# Redesigning a minibinder against a PadR family regulator

The target is a PadR family transcriptional regulator from Candidatus Saccharibacteria, possibly one domain of it.

Target sequence: MELNSQLLKGVLDGGILLAISARGELYGYELCSALATYGFDTVRSGSIYPALLRLERDGHIDSVLRSSPVGPDRKYYRITEKGIEYMQQFIEFWESMNQSINQLIREVQ

Starting binder, 76 residues: SLEEILRFLKTFLINFREWRYERGKSPKIDELDEDDLDFIREFAKEFVDIFGGDDEEDVIKIFIFLIKLAIYVFNQ

In silico complex, binder last:
Amino acid sequence: MELNSQLLKGVLDGGILLAISARGELYGYELCSALATYGFDTVRSGSIYPALLRLERDGHIDSVLRSSPVGPDRKYYRITEKGIEYMQQFIEFWESMNQSINQLIREVQ
Amino acid sequence: SLEEILRFLKTFLINFREWRYERGKSPKIDELDEDDLDFIREFAKEFVDIFGGDDEEDVIKIFIFLIKLAIYVFNQ
Repeated sequence: MELNSQLLKGVLDGGILLAISARGELYGYELCSALATYGFDTVRSGSIYPALLRLERDGHIDSVLRSSPVGPDRKYYRITEKGIEYMQQFIEFWESMNQSINQLIREVQ
Repeated sequence: SLEEILRFLKTFLINFREWRYERGKSPKIDELDEDDLDFIREFAKEFVDIFGGDDEEDVIKIFIFLIKLAIYVFNQ
């Protein structure tokens, strides 16, 4: 098991929840596009869709399936109350880690 | 459980069709290219995490086989 892949997995989940919370209801492609505008353009869509399945399974998002006259059926995702709590914990953790890393960076400079 | 596996596979197929559509691929899935296989492998990793046993490679092969079978059925 690659330790870096587990770390990226946790950051991706936080990013997804932030994006859904900021934009409201999104389907998979719209989420990929939104993440790219925040600098997640190197994240493969093959990682985003399994992450959506995991987040839904864990109760952080839910979805509705909608048909389309043009193209396939799509799952539209919304953040849940449990997801908002997880997202807030992620934000606090990230800000704490960011402060620690920035202090170390300043010491190397 | 079988119900959880079928729900996983249904979600995969919905996402796979959407993903292929957004990449301009044929709505009929008659041949899997390298991009398709990469997408399938990422879901296989999640499948192993949820349902896996002792042999990760065998579980991945079973998942890929189940996906190919589902595609064949839907193409009928």

The target's site includes a helical stretch from S45 to R57, nearby Y27 to Y29, and a loop, V70 to D73, between strands carrying L65, R74 and K75. The binder faces it with helices 1 and 2.

Nothing here is measured: all structures and outcomes are computed predictions. Each variant is compared with its parent, the best design so far.

## Variant 1: R7F

What happens when arginine 7 in binder helix 1 becomes phenylalanine?

Result: The variant ranks better and becomes the parent. R7 has no stable target contact, whereas F7 lies against target E56 and R57. Charged side chains have nonpolar stems, which the ring probably covers. Binder E22 also gains a hydrogen bond to target Y27.

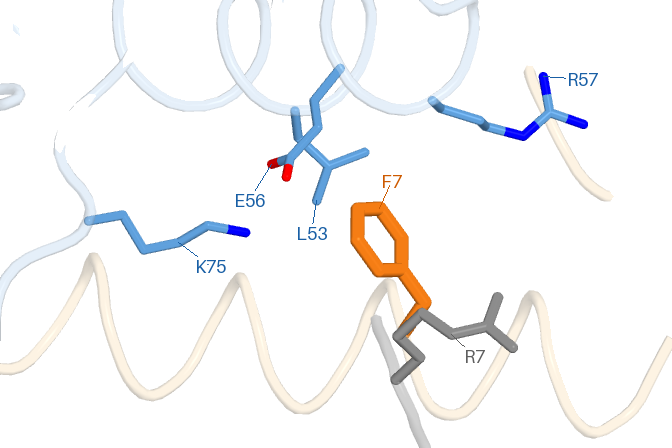
R7F near target L53, E56, R57 and K75, with the old side chain gray, the new one orange and target residues blue. Each close-up shows one of several predicted models, with close polar atoms joined by dashes; the discussion ignores those that don't recur across predictions.

## Variant 2: N15M

How does methionine compare with asparagine at position 15 of helix 1?

Result: M15 ranks better and is carried forward. N15 touches only target Y49, while methionine also reaches L52 and L53. A flexible, nonpolar chain likely suits this hydrophobic patch better than a short amide.

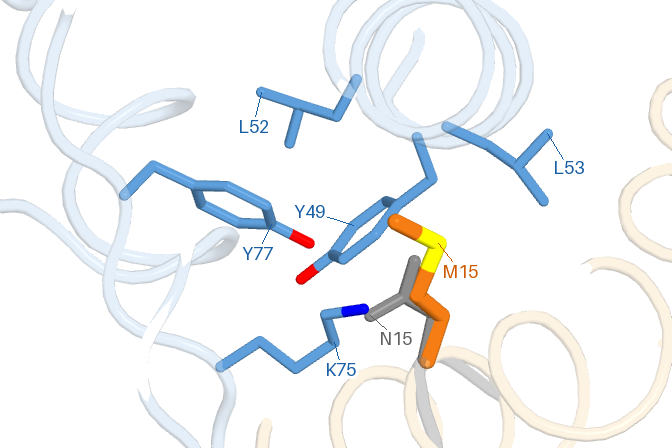
N15M with target Y49, L52, L53, K75 and Y77.

## Variant 3: R17V and I50G

What follows from valine at 17 in helix 1 together with glycine at 50 in helix 2?

Result: The ranking is about level, so the parent stays. V17 settles against target P72, which R17 only grazes, but G50 gives up most of isoleucine's contact with target R57. Gains and losses may cancel, though neither substitution is tested alone.

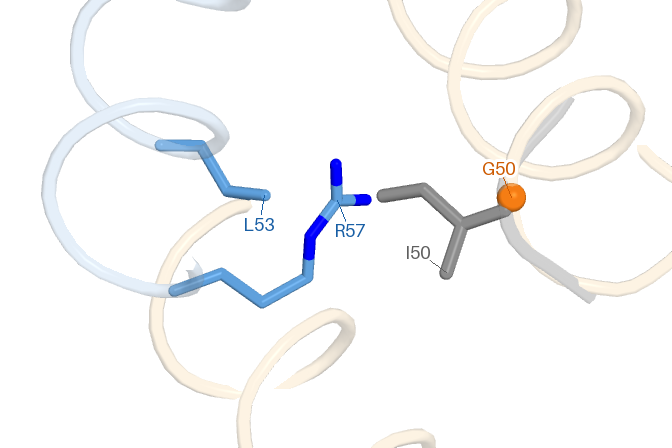
I50G beside target L53 and R57.

## Variant 4: F8I

How does isoleucine fare in place of phenylalanine 8 in helix 1?

Result: It ranks worse and is dropped. Both side chains touch target L53, but hydrogen bonds disappear between binder T11 and target K75, and between binder E22 and target Y27. The larger ring may help position helix 1.

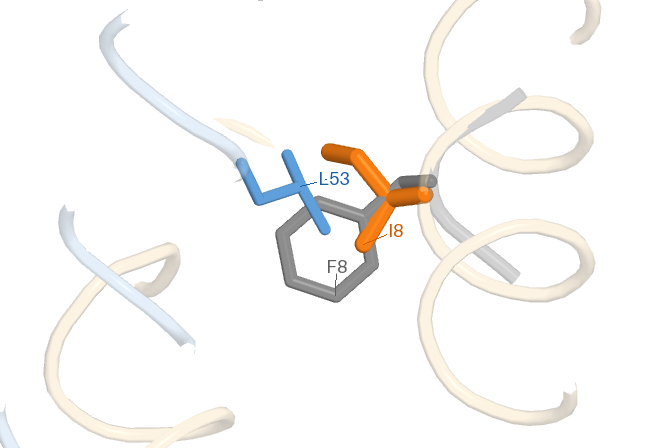
F8I next to target L53.

## Variant 5: L66V

What does shortening leucine 66 to valine do in helix 3?

Result: The ranking hardly moves, and the parent is kept. Neither residue has a lasting target contact, and the binder's fold apparently tolerates the smaller side chain.

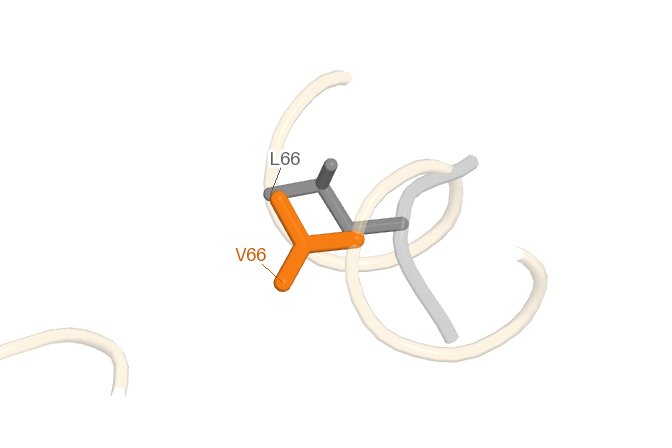
L66V, with no target residue close enough to draw.

## Variant 6: E22K

What if glutamate 22 in helix 1 becomes lysine?

Result: This variant ranks far worse and is discarded. E22 forms a salt bridge with target R74, hydrogen-bonds to Y27 and rests against Y29. The lysine variant cannot be placed reliably on the target, so its contacts are unknown. Putting positive charge near R74 is a plausible cause.

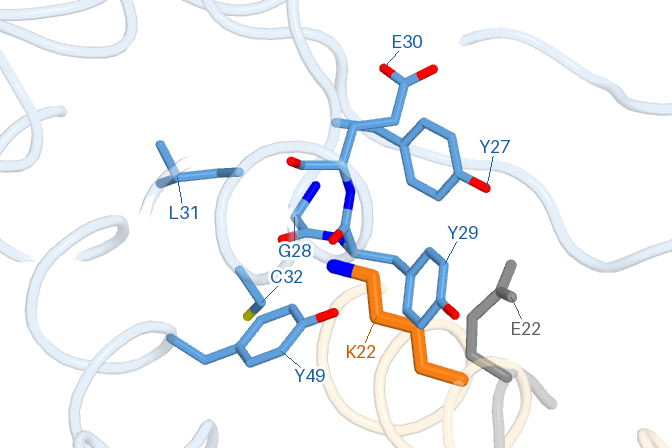
E22K laid onto the parent's pose, near target Y27, G28, Y29 and Y49.

## Variant 7: Y21V and E42P

How does the binder respond to valine at 21 in helix 1 and proline at 42 in helix 2?

Result: The pair ranks far worse, leaving the parent in place. Y21 hydrogen-bonds to the backbone of target V70 and covers G71 and P72, of which valine keeps only P72. P42 just brushes target G46, where E42 packs, and proline can distort a helix. Binder E18 also loses backbone hydrogen bonds to target G28 and Y29. Either substitution could be responsible.

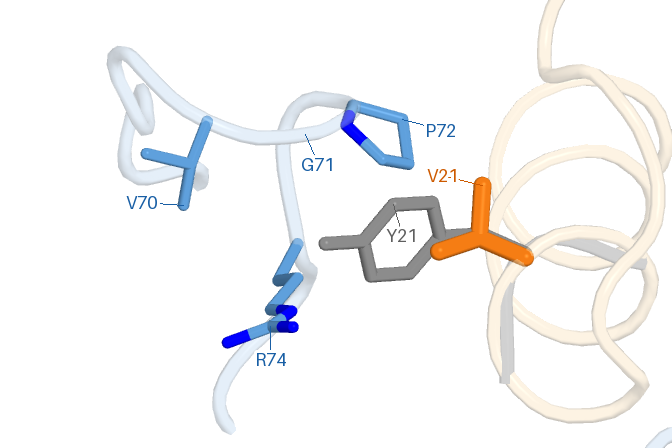
Y21V near target V70, G71, P72 and R74.

## Variant 8: D49S

What is the effect of replacing aspartate 49 in helix 2 with serine?

Result: The two designs rank about the same, and D49 stays. Neither side chain engages the target consistently, which probably explains the indifference.

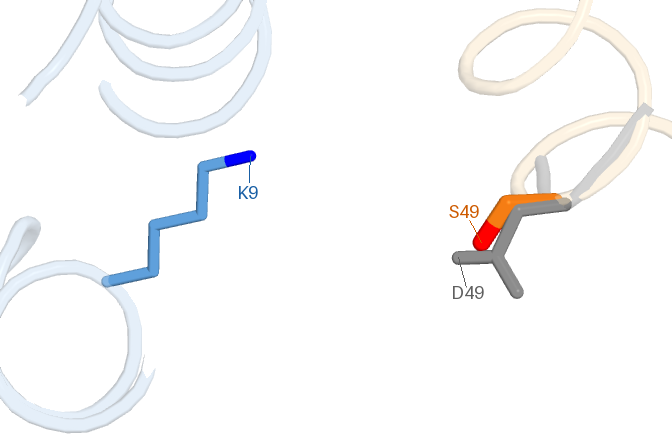
D49S with target K9.

## Variant 9: F8G and T11V

What comes of placing glycine at 8 and valine at 11 in helix 1?

Result: Together they rank far worse and are not kept. G8 loses phenylalanine's contact with target L53. V11 still touches L53 but lacks the hydroxyl that bonds T11 to target K75. Glycine may also loosen the helix. The damage cannot be apportioned, although F8I already suggests that shrinking position 8 is costly.

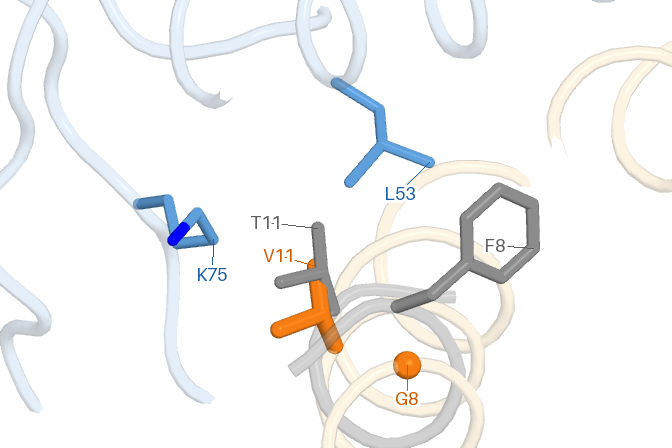
F8G and T11V with target L53 and K75.

## Variant 10: E46F

How does phenylalanine do in place of glutamate 46 in helix 2?

Result: F46 ranks far worse, so the glutamate remains. E46 lies against target P50 and R54 and forms a salt bridge with R54. The ring touches target L53 and R54 but cannot pair with a charge, and binder T11 loses its bond to target K75. Nonpolar contact seems a poor exchange for these polar interactions.

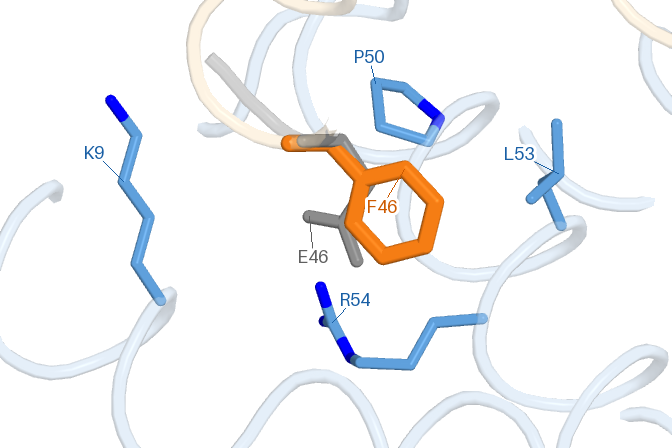
E46F near target K9, P50, L53 and R54.

## Variant 11: D35E

What happens when aspartate 35 in helix 2 is lengthened to glutamate?

Result: The ranking is essentially unchanged, and the parent stands. The charge is preserved, and neither residue holds a contact with the target.

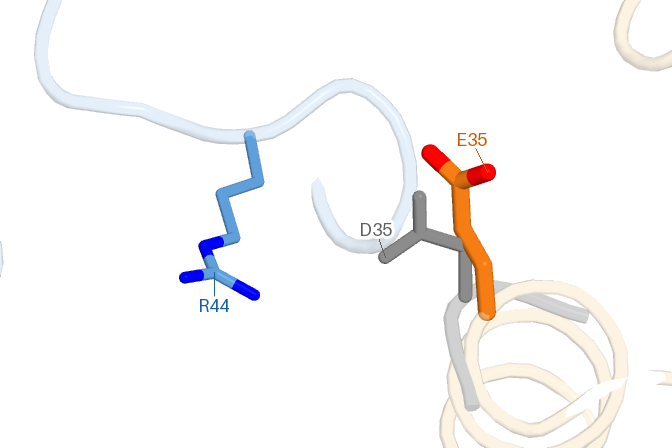
D35E with target R44.

## Variant 12: I50M and I71D

What do methionine at 50 in helix 2 and aspartate at 71 in helix 3 do together?

Result: This combination ranks better, and both substitutions enter the parent. I50 touches only target R57, whereas M50 spans L53, R54 and R57. Binder F7 now reaches target L53 too. Position 71 has no stable target contact before or after. Methionine's longer reach is the likelier explanation, but no variant separates the two.

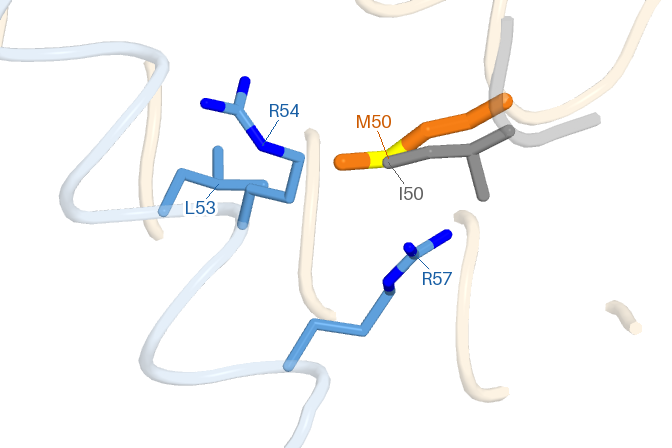
I50M beside target L53, R54 and R57.

## Variant 13: E22R

How does arginine compare with glutamate at position 22 of helix 1?

Result: Arginine ranks worse and is set aside. R22 touches and hydrogen-bonds to target Y29, but loses glutamate's contacts with target Y27 and replaces the R74 salt bridge with two neighboring positive charges. Together with E22K, this suggests a preference for negative charge here.

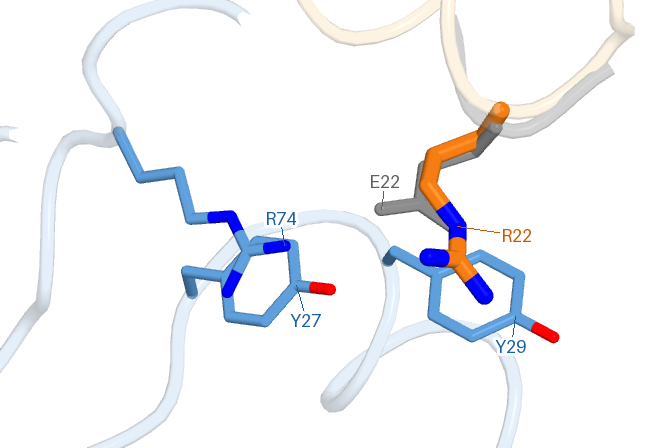
E22R with target Y27, Y29 and R74.

## Variant 14: F43N

What if phenylalanine 43 in helix 2 becomes asparagine?

Result: The variant ranks far worse, and F43 is retained. The ring covers target Y49, P50 and L53, while asparagine reaches only P50. Binder F7 and M15 lose contacts as well, and a new salt bridge from binder D49 to target K9 does not compensate. The small amide probably leaves a gap in the hydrophobic center.

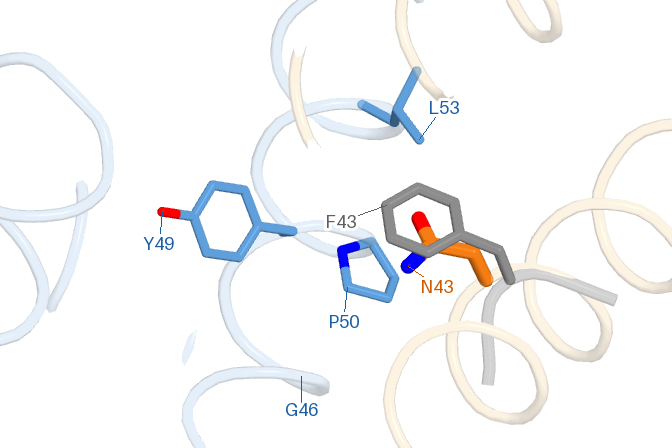
F43N near target G46, Y49, P50 and L53.

## Variant 15: W19G and Y21L

What follows when helix 1 takes glycine at 19 and leucine at 21?

Result: The parent stays, as the pair ranks far worse. W19 hydrogen-bonds to target S45 and lies against Y49, which G19 scarcely reaches. L21 loses tyrosine's backbone bond to target V70 and only skims P72. Both changes remove an aromatic hydrogen-bond donor, and their separate effects are unknown.

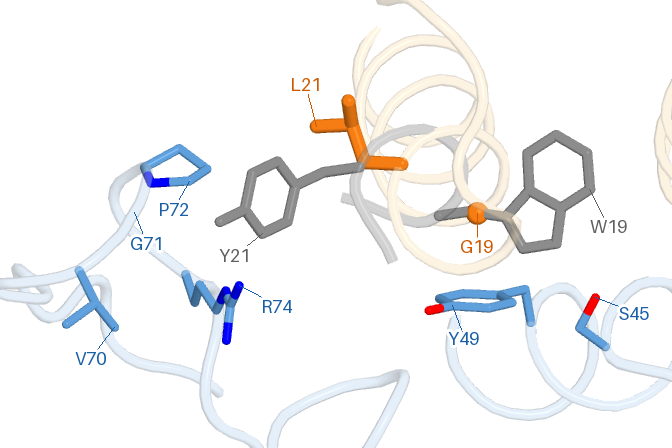
W19G and Y21L with target S45, Y49, V70, G71, P72 and R74.

## Variant 16: Y21R

How does arginine fare in place of tyrosine 21 in helix 1?

Result: It ranks far worse and is not adopted. R21 still touches target P72, but loses the V70 hydrogen bond and G71 contact and brings positive charge close to target R74. Binder I14 also leaves target L65 and K75. Every replacement tried at 21 loses the V70 bond, suggesting that tyrosine's fit to this loop matters beyond charge alone.

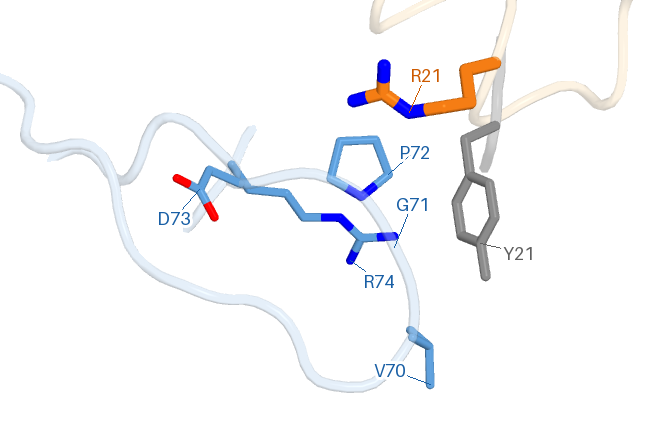
Y21R near target V70, G71, P72, D73 and R74.

## The final design

The best design is variant 12, carrying R7F, N15M, I50M and I71D. It ranks far better than the start, and its predicted interface is confident.

Final sequence: SLEEILFFLKTFLIMFREWRYERGKSPKIDELDEDDLDFIREFAKEFVDMFGGDDEEDVIKIFIFLIKLADYVFNQ

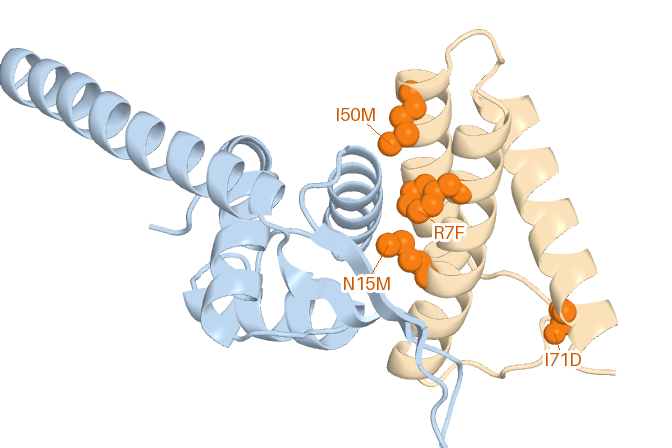
The final complex, with the target pale blue, the binder pale orange and side chains that differ from the start as orange spheres.

## What this target wants from a binder

The predictions favor broad nonpolar coverage of the target helix from Y49 to R57. Binder F7, F8, M15 and F43 supply it, converging on target L53. M50 joins them, though its benefit appears only alongside I71D.

Around that center, they favor glutamate at binder 22 and 46, paired with target R74 and R54, and tyrosine at binder 21 against the target's V70 to P72 loop. Binder T11, E18 and W19 add hydrogen bonds to target K75, Y29 and S45 respectively, but none is tested alone. Binder positions 35, 49 and 66 tolerate the modest changes tried.

The predictions argue against positive charge at binder 21 or 22, smaller side chains at 8 or 43, and trading the salt bridge at 46 for an aromatic ring.